The binder covers a largely helical face of bacterial small ribosomal subunit protein uS15, where a patch of leucine and valine side chains lies among many arginines and lysines and a few acidic residues. The binder is an 88-residue miniprotein that meets this face mainly through helices 1, 2, 4 and 5. None of these binders has been made or assayed; all structures and binding effects are computed.

Target sequence: MYLTQEEKGNLFAEHGKDKNDTGSAEGQIALFTHRISHMSDHLKNNRKDYATERSLVRLVGRRRSLLDYLMKKDIVRYREIVKKLNLRK

Starting binder: SDEDEDYDNEGYSPIERRGLRMIRSNRLSGDFQSGLDFFRRVRPQLSMKFAELFSAVMADLARDAGQEDKAEEFEDLREEVKAEKAAQ

Predicted complex (target, then binder):
Amino acid sequence: MYLTQEEKGNLFAEHGKDKNDTGSAEGQIALFTHRISHMSDHLKNNRKDYATERSLVRLVGRRRSLLDYLMKKDIVRYREIVKKLNLRK
Amino acid sequence: SDEDEDYDNEGYSPIERRGLRMIRSNRLSGDFQSGLDFFRRVRPQLSMKFAELFSAVMADLARDAGQEDKAEEFEDLREEVKAEKAAQ
């Protein structure tokens, strides 16, 4: 996991440090989207993993909160991250 | 795995907690129609935040189960919630 922690830091450094924390929100949204997809696939083969199910539901909510924040702060970047991550499908 | 503490009491109402249990039951059974019926019946009792959460999660789960028609129905419901939210 700690290498994953460094990957989170790299996402934030790559996208967000110099834009009023807007890129940090985009980095977190991307990270959450990746984890949501992974947990959903995991649950297909681990049907009684209720802890992962709880995490999935919570993470969808956290991502929505960040998306709402980004939409209010910068509608252009909101639309780009939604499109880039294919969140409307 | 305890039903009472599965989702932490993050301010969810009793009906919203039933919604969380519906997510689990539909995922386990593959019956997403019951989740659609539940949402449509109780929508006025759900906060906008929860309605959007429920429909988003259920759309993803239905699609992962290969039920594209159900996923599209949940996506349509989610879009309705977003439209209501924007009208406020």
């Amino acid at each position: 996991m700690y290498l994953t922690q460094e990957e989170k830091g790299n996402l934030f450094a790559e996208h967000g440090k110099d834009k009023n924390d807007t890129g940090s929100a985009e980095g977190q949204i991307a990270l959450f989207t990746h984890r949501i997809s992974h947990m959903s696939d995991h649950l297909k083969n681990n049907r009684k993993d209720y802890a992962t199910e709880r995490s999935l539901v919570r993470l969808v909510g956290r991502r929505r909160s960040l998306l709402d924040y980004l939409m209010k702060k910068d509608i252009v970047r909101y639309r780009e991250i939604v499109k880039k991550l294919n969140l409307r499908k | 795995s305890d039903e009472d503490e599965d989702y932490d009491n993050e301010g969810y109402s009793p009906i919203e907690r039933r919604g969380l249990r519906m997510i689990r039951s539909n995922r386990l059974s593959g019956d997403f129609q019951s989740g659609l019926d539940f949402f449509r019946r109780v929508r006025p009792q759900l906060s906008m935040k929860f309605a959007e959460l429920f429909s988003a999660v259920m759309a993803d789960l239905a699609r992962d189960a290969g039920q594209e028609d159900k996923a599209e129905e949940f996506e349509d419901l989610r879009e309705e919630v977003k439209a209501e939210k924007a009208a406020q």

Each mutant is built on the best design so far, the incumbent, and compared with it. Changes always refer to the binder.

Asp6→Tyr lowers predicted affinity. In helix 1, Asp6 rests against target Arg54, forming a salt bridge and a backbone hydrogen bond. Tyrosine lies against target Tyr50 and Arg54 but makes neither polar interaction, so the added aromatic contact apparently fails to repay their loss.

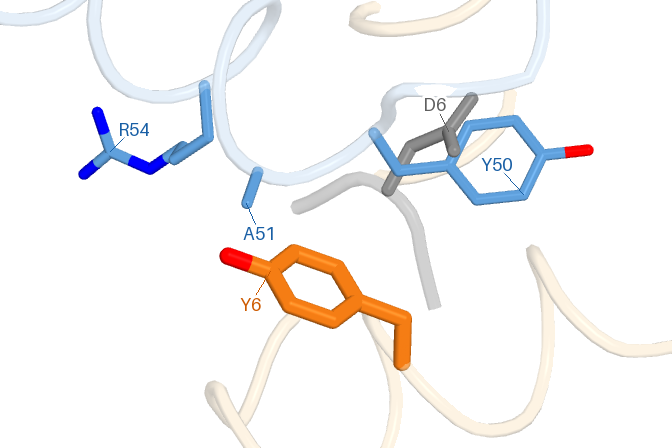
Asp6→Tyr with the old binder laid onto the new pose, showing the old side chain in gray, the new in orange, and target Tyr50, Ala51 and Arg54 in blue. Here and below, any dashes link polar atoms that lie close in one sampled model; the discussion ignores those that don't recur across predictions.

Arg24→Met/Asp64→Leu is far less likely to bind, by the model. In the incumbent, Arg24 of helix 2 lies against target Tyr50 and pairs with target Glu53, while Asp64 of helix 4 hydrogen-bonds to target Ser40 and touches Lys44. With both made nonpolar, the binder cannot be placed reliably, and the pair does not reveal how much each change costs.

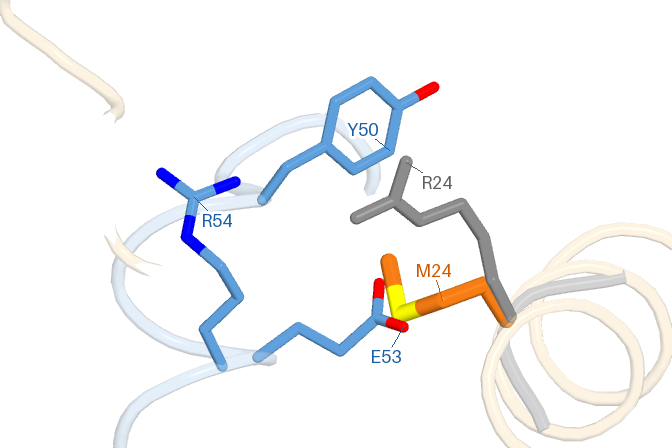
Arg24→Met, laid onto the incumbent's pose, with target Tyr50, Glu53 and Arg54.

With Arg24→Phe alone, computed binding goes down sharply. No dependable pose emerges, so only the old contacts offer an explanation. A phenyl ring could in principle lie against target Tyr50, but like methionine it cannot pair with target Glu53, which suggests that the charge of binder Arg24 matters.

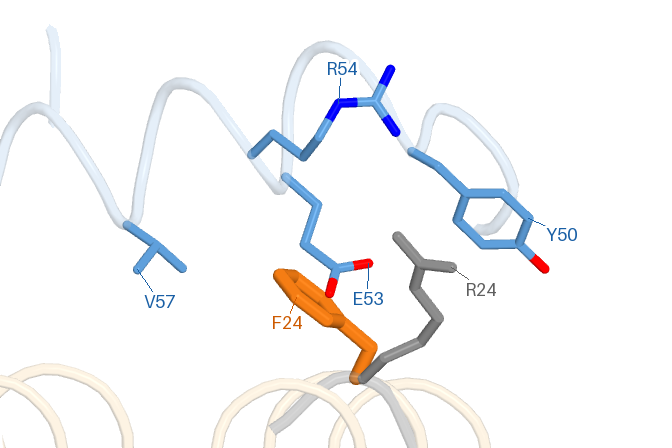
Arg24→Phe, laid onto the incumbent's pose, with target Tyr50, Glu53, Arg54 and Val57.

Arg27→Phe/Arg78→Asp is predicted to destabilize the complex severely. Binder Arg27, in helix 2, touches target Leu43, forms a salt bridge with Glu53 and hydrogen-bonds to the backbone of Arg47. Binder Arg78, in helix 5, sits near the like charge of target Arg64. Aspartate might ease that repulsion, whereas phenylalanine has no polar group to replace arginine's, but the mutant has no trustworthy pose in which to examine either effect.

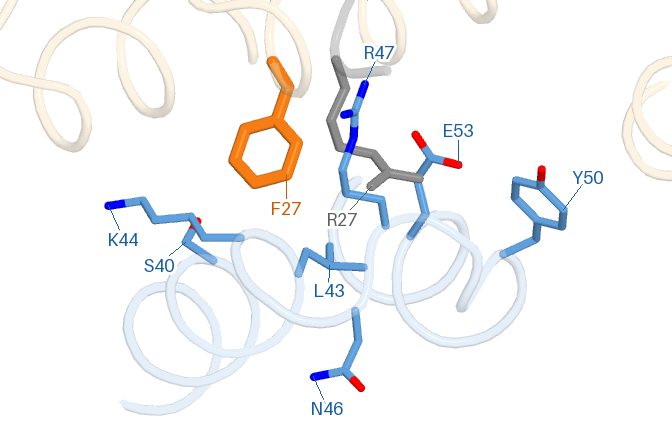
Arg27→Phe among target residues including Leu43, Arg47, Tyr50 and Glu53.

Leu61→Lys brings a large decrease in predicted affinity. This helix 4 leucine only grazes target Ser40 and Leu56, yet with lysine the binder's position becomes uncertain. Such light contacts do not explain the size of the loss. The charge may fall in a sheltered spot or disturb the binder's own packing.

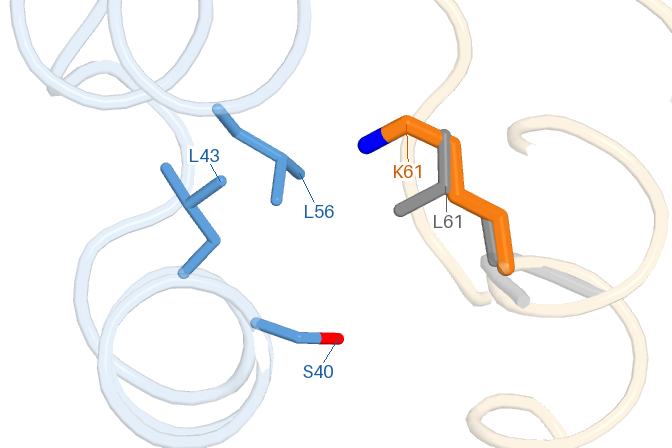
Leu61→Lys, laid onto the incumbent's pose, with target Ser40, Leu43 and Leu56.

Asp64→Asn raises predicted affinity, and this mutant becomes the incumbent. The aspartate hydrogen-bonds to target Ser40 and leans on Lys44. The asparagine rests against both, with a hydrogen bond to target Asp41 and a backbone hydrogen bond to Lys44. A neutral amide that can donate hydrogen bonds probably suits the neighbourhood of Asp41 better than another carboxylate. Elsewhere, binder Glu52 loses its packing against target Arg64.

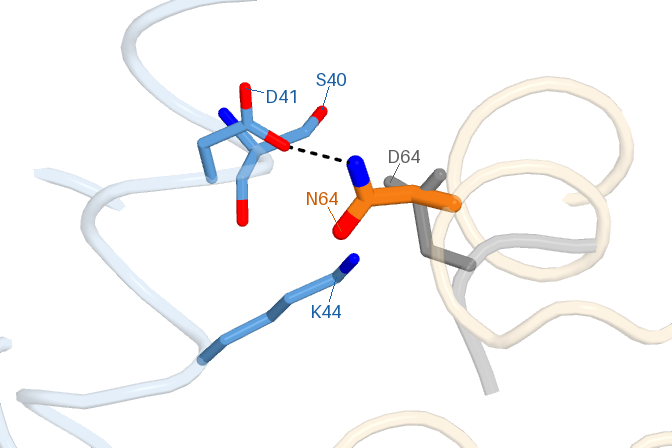
Asp64→Asn beside target Ser40, Asp41 and Lys44.

For Arg27→Tyr/Lys85→Trp, computed binding falls steeply. The changes remove charged partners from distant parts of the interface: Arg27 pairs with target Glu53, and Lys85 of helix 5 with target Asp68. The mutant has no well-defined placement. Lost salt bridges or added aromatic bulk could be responsible, at either position.

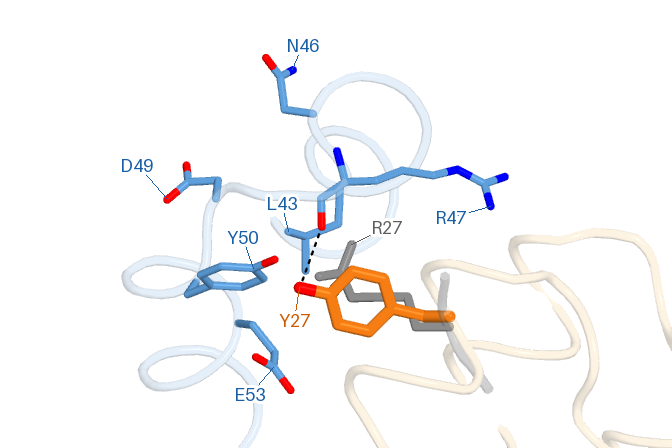
Arg27→Tyr among target residues including Leu43, Arg47, Tyr50 and Glu53.

Glu72→Gln leaves predicted affinity about where it is and is not carried forward. Neither side chain keeps a persistent contact with the target from this helix 5 position, which is probably why removing the charge matters little.

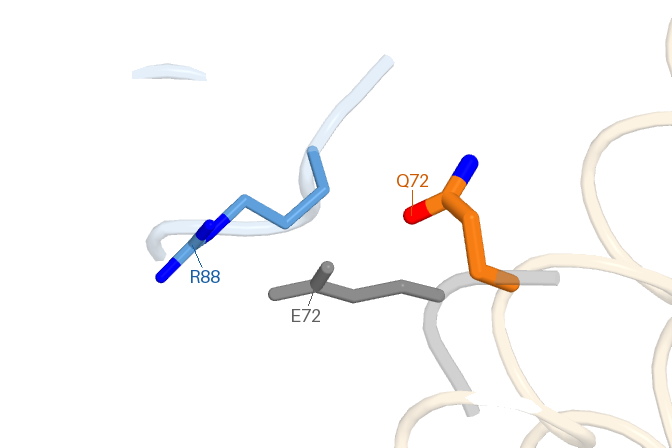
Glu72→Gln, shown with target Arg88.

By the model, Arg27→Met makes binding far less likely. Methionine is long and flexible, but cannot reproduce arginine's salt bridge to target Glu53 or its hydrogen bond to the backbone of target Arg47. No reliable pose remains. This one change is enough for a large loss, plausibly because this incumbent depends on those polar contacts.

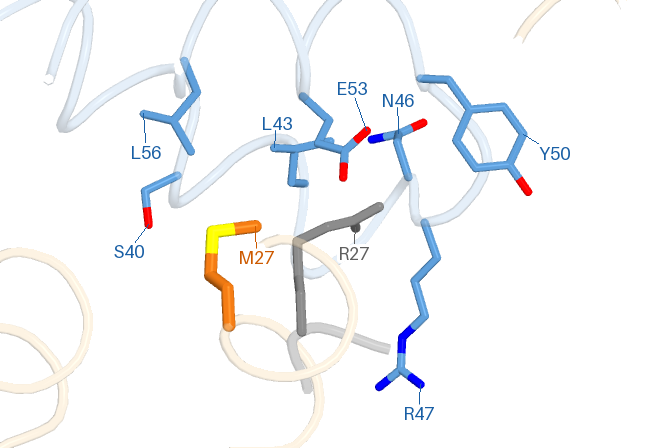
Arg27→Met among target residues including Leu43, Arg47, Glu53 and Leu56.

Asp60→Ile/Arg78→Leu is predicted to stabilize the complex greatly, and both changes join Asn64 in the incumbent. In helix 4, Asp60 gives up a salt bridge with target Arg63, and the isoleucine brushes target Ile36, Ser40, Val60 and Arg63. In helix 5, Leu78 settles against target Arg64, where Arg78 places one positive charge near another. Relief of that repulsion and added nonpolar contact are both plausible causes, but neither change is examined alone.

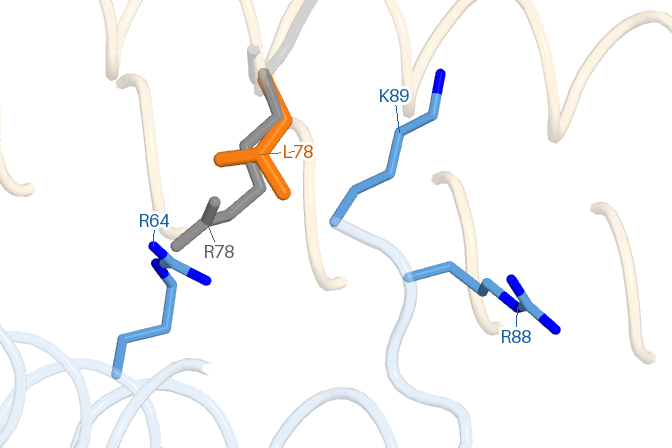
Arg78→Leu with target Arg64, Arg88 and Lys89.

Glu52→Lys has little effect on computed binding, and the incumbent stays. From helix 4, the glutamate forms a salt bridge with target Arg64 while lying near the like-charged Asp68. Lysine pairs with Asp68 instead and lies along Arg64. The target offers a partner for either charge here, so the reversal seems to be an even trade.

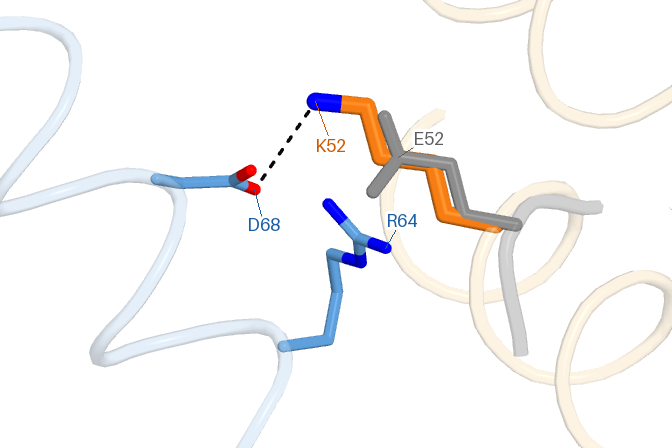
Glu52→Lys with target Arg64 and Asp68.

With Leu28→Ala/Val57→Arg, predicted affinity decreases greatly. Binder Leu28, in helix 2, lies against target Arg47 and shares a backbone hydrogen bond with it. Binder Val57, in helix 4, covers the target's Val57 and Val60. The mutant cannot be positioned with confidence. A large charged group is probably unwelcome on that nonpolar patch, though shortening the leucine may also contribute.

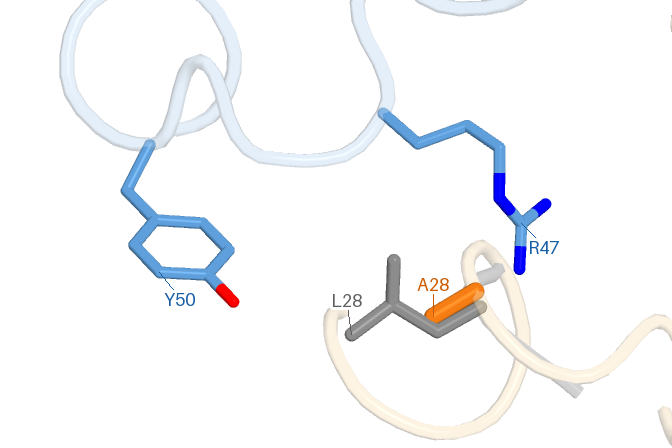
Leu28→Ala, laid onto the incumbent's pose, with target Arg47 and Tyr50.

Ala56→Gly/Glu79→Leu is about as likely to bind as the incumbent, by the model, and is not kept. Glycine loses the faint contact that Ala56 of helix 4 makes with target Val60 and Arg64. In helix 5, Glu79 rests on target Lys89, whereas leucine just reaches target Arg88. Binder Glu52 also loses its salt bridge to target Arg64. These contacts appear minor, unless the two changes offset each other.

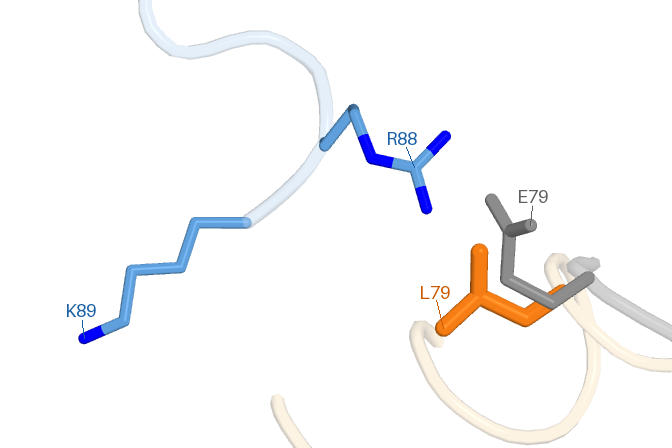
Glu79→Leu with target Arg88 and Lys89.

After Asp6→Glu, computed binding holds roughly steady, so aspartate is retained. In the present incumbent, Asp6 makes only a backbone hydrogen bond to target Arg54. The longer glutamate instead lies against that arginine and forms a salt bridge. The two acids seem to engage the same partner in comparably useful ways.

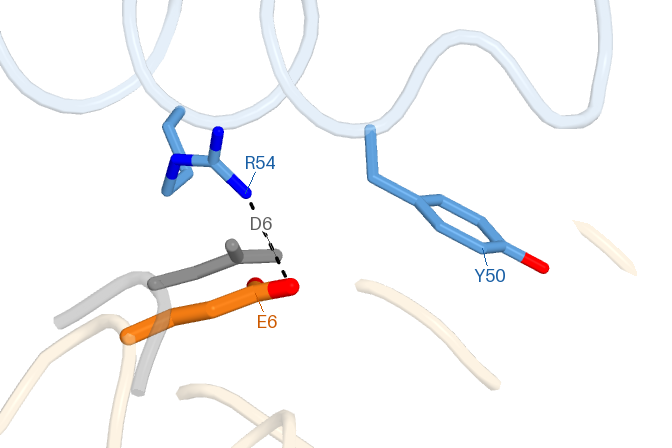
Asp6→Glu with target Tyr50 and Arg54.

Glu79→Arg is predicted neither to stabilize nor to destabilize the complex appreciably, and is set aside. The glutamate's contact with target Lys89 disappears, and arginine finds no lasting partner. Together with the leucine variant, this suggests that binder position 79 contributes little against this basic target loop.

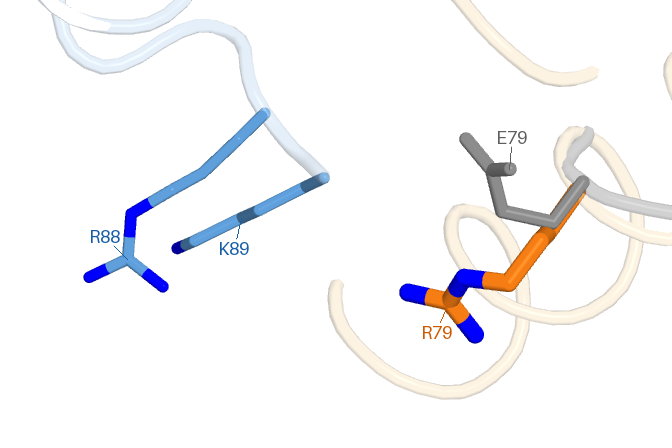
Glu79→Arg with target Arg88 and Lys89.

Lys49→Thr/Leu61→Tyr sends computed binding down. In helix 4, threonine loses the glancing contact of Lys49 with target Ser65, while Tyr61 meets target Leu56 more fully than leucine does. Elsewhere, target Arg88 gains a salt bridge with binder Glu79 but also comes near the positive charge of binder Lys82. These contacts give no clear reason for the decline; tyrosine may be too large or polar for the site.

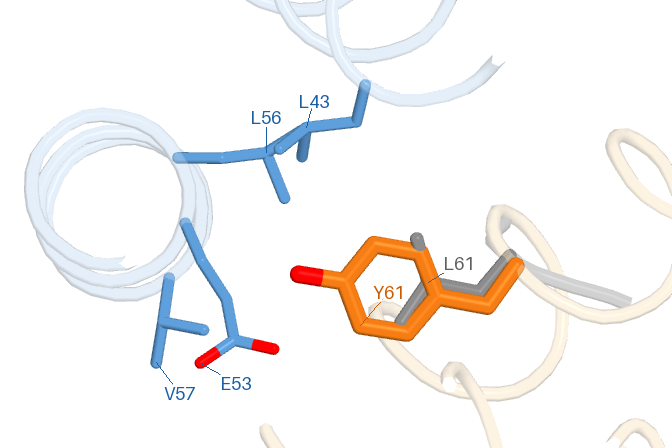
Leu61→Tyr with target Leu43, Glu53, Leu56 and Val57.

Lys49→Glu/Lys82→Arg is less likely to bind, by the model. Position 49 again loses its light touch on target Ser65. In helix 5, Lys82 sits near the like charge of target Arg64, whereas Arg82 skims target Leu87. The contacts do not account for the loss. Both mutants that replace binder Lys49 fare worse, hinting at a role for it, but each carries a second change.

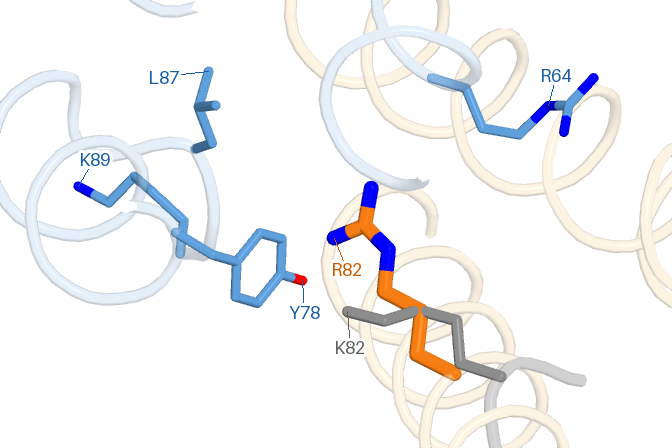
Lys82→Arg with target Arg64, Tyr78, Leu87 and Lys89.

With Arg27→Ile/Lys82→Asp, predicted affinity is essentially unchanged, and the incumbent stands. Isoleucine lies against target Arg47 and Glu53 without arginine's polar bonds, while Asp82 turns a like-charge encounter with target Arg64 into a salt bridge. Binder Leu28 gains contact with target Lys48 and binder Leu61 with target Leu56, although binder Lys85 now approaches target Arg64. Arg27 is therefore replaceable in this setting. The new salt bridge may compensate, isoleucine may fit better than the earlier replacements, or the incumbent carrying Ile60 and Leu78 may be more tolerant.

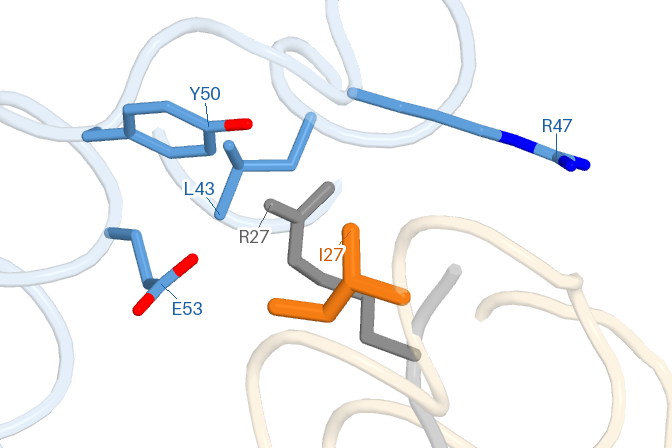
Arg27→Ile with target Leu43, Arg47, Tyr50 and Glu53.

The best design of the series is Asp60→Ile/Asp64→Asn/Arg78→Leu. Its interface is modelled with confidence, and its predicted binding is far better than that of the starting binder.

Final sequence: SDEDEDYDNEGYSPIERRGLRMIRSNRLSGDFQSGLDFFRRVRPQLSMKFAELFSAVMAILARNAGQEDKAEEFEDLLEEVKAEKAAQ

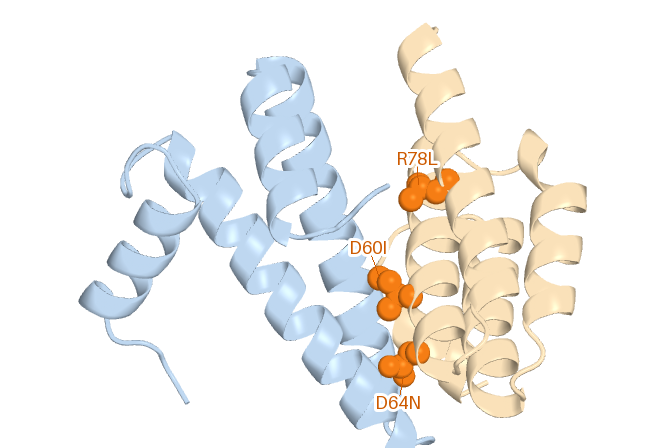
The whole final complex, with the target in pale blue, the binder in pale orange and the side chains that differ from the start as orange spheres.

The predictions favor a binder that covers the target's nonpolar patch and matches the charges around it. On helix 4, binder Leu53 and Val57 supply aliphatic side chains for target Val57 and Val60, leucine is the preferred residue of those tried at 61, and a neutral amide at 64 suits target Ser40, Asp41 and Lys44. On helix 2, Arg24 and Arg27 pair with target Glu53, and Leu28 meets target Arg47. On helix 1, Tyr7 and either acid at position 6 engage target Arg54. Ile60 and Leu78 are favored as a pair, with the leucine against target Arg64, while helix 5 also links Asp76 to target Lys89 and Lys85 to target Asp68.

The predictions disfavor tyrosine at binder position 6, a nonpolar replacement for Arg24, and lysine at 61. Replacing Arg27 is risky, being tolerated only as isoleucine alongside Asp82 in the best design. Arginine at 57, tyrosine at 61 and replacements for Lys49 are suspect, though seen only in double mutants. Binder positions 52, 72 and 79 accept a different charge with little predicted effect.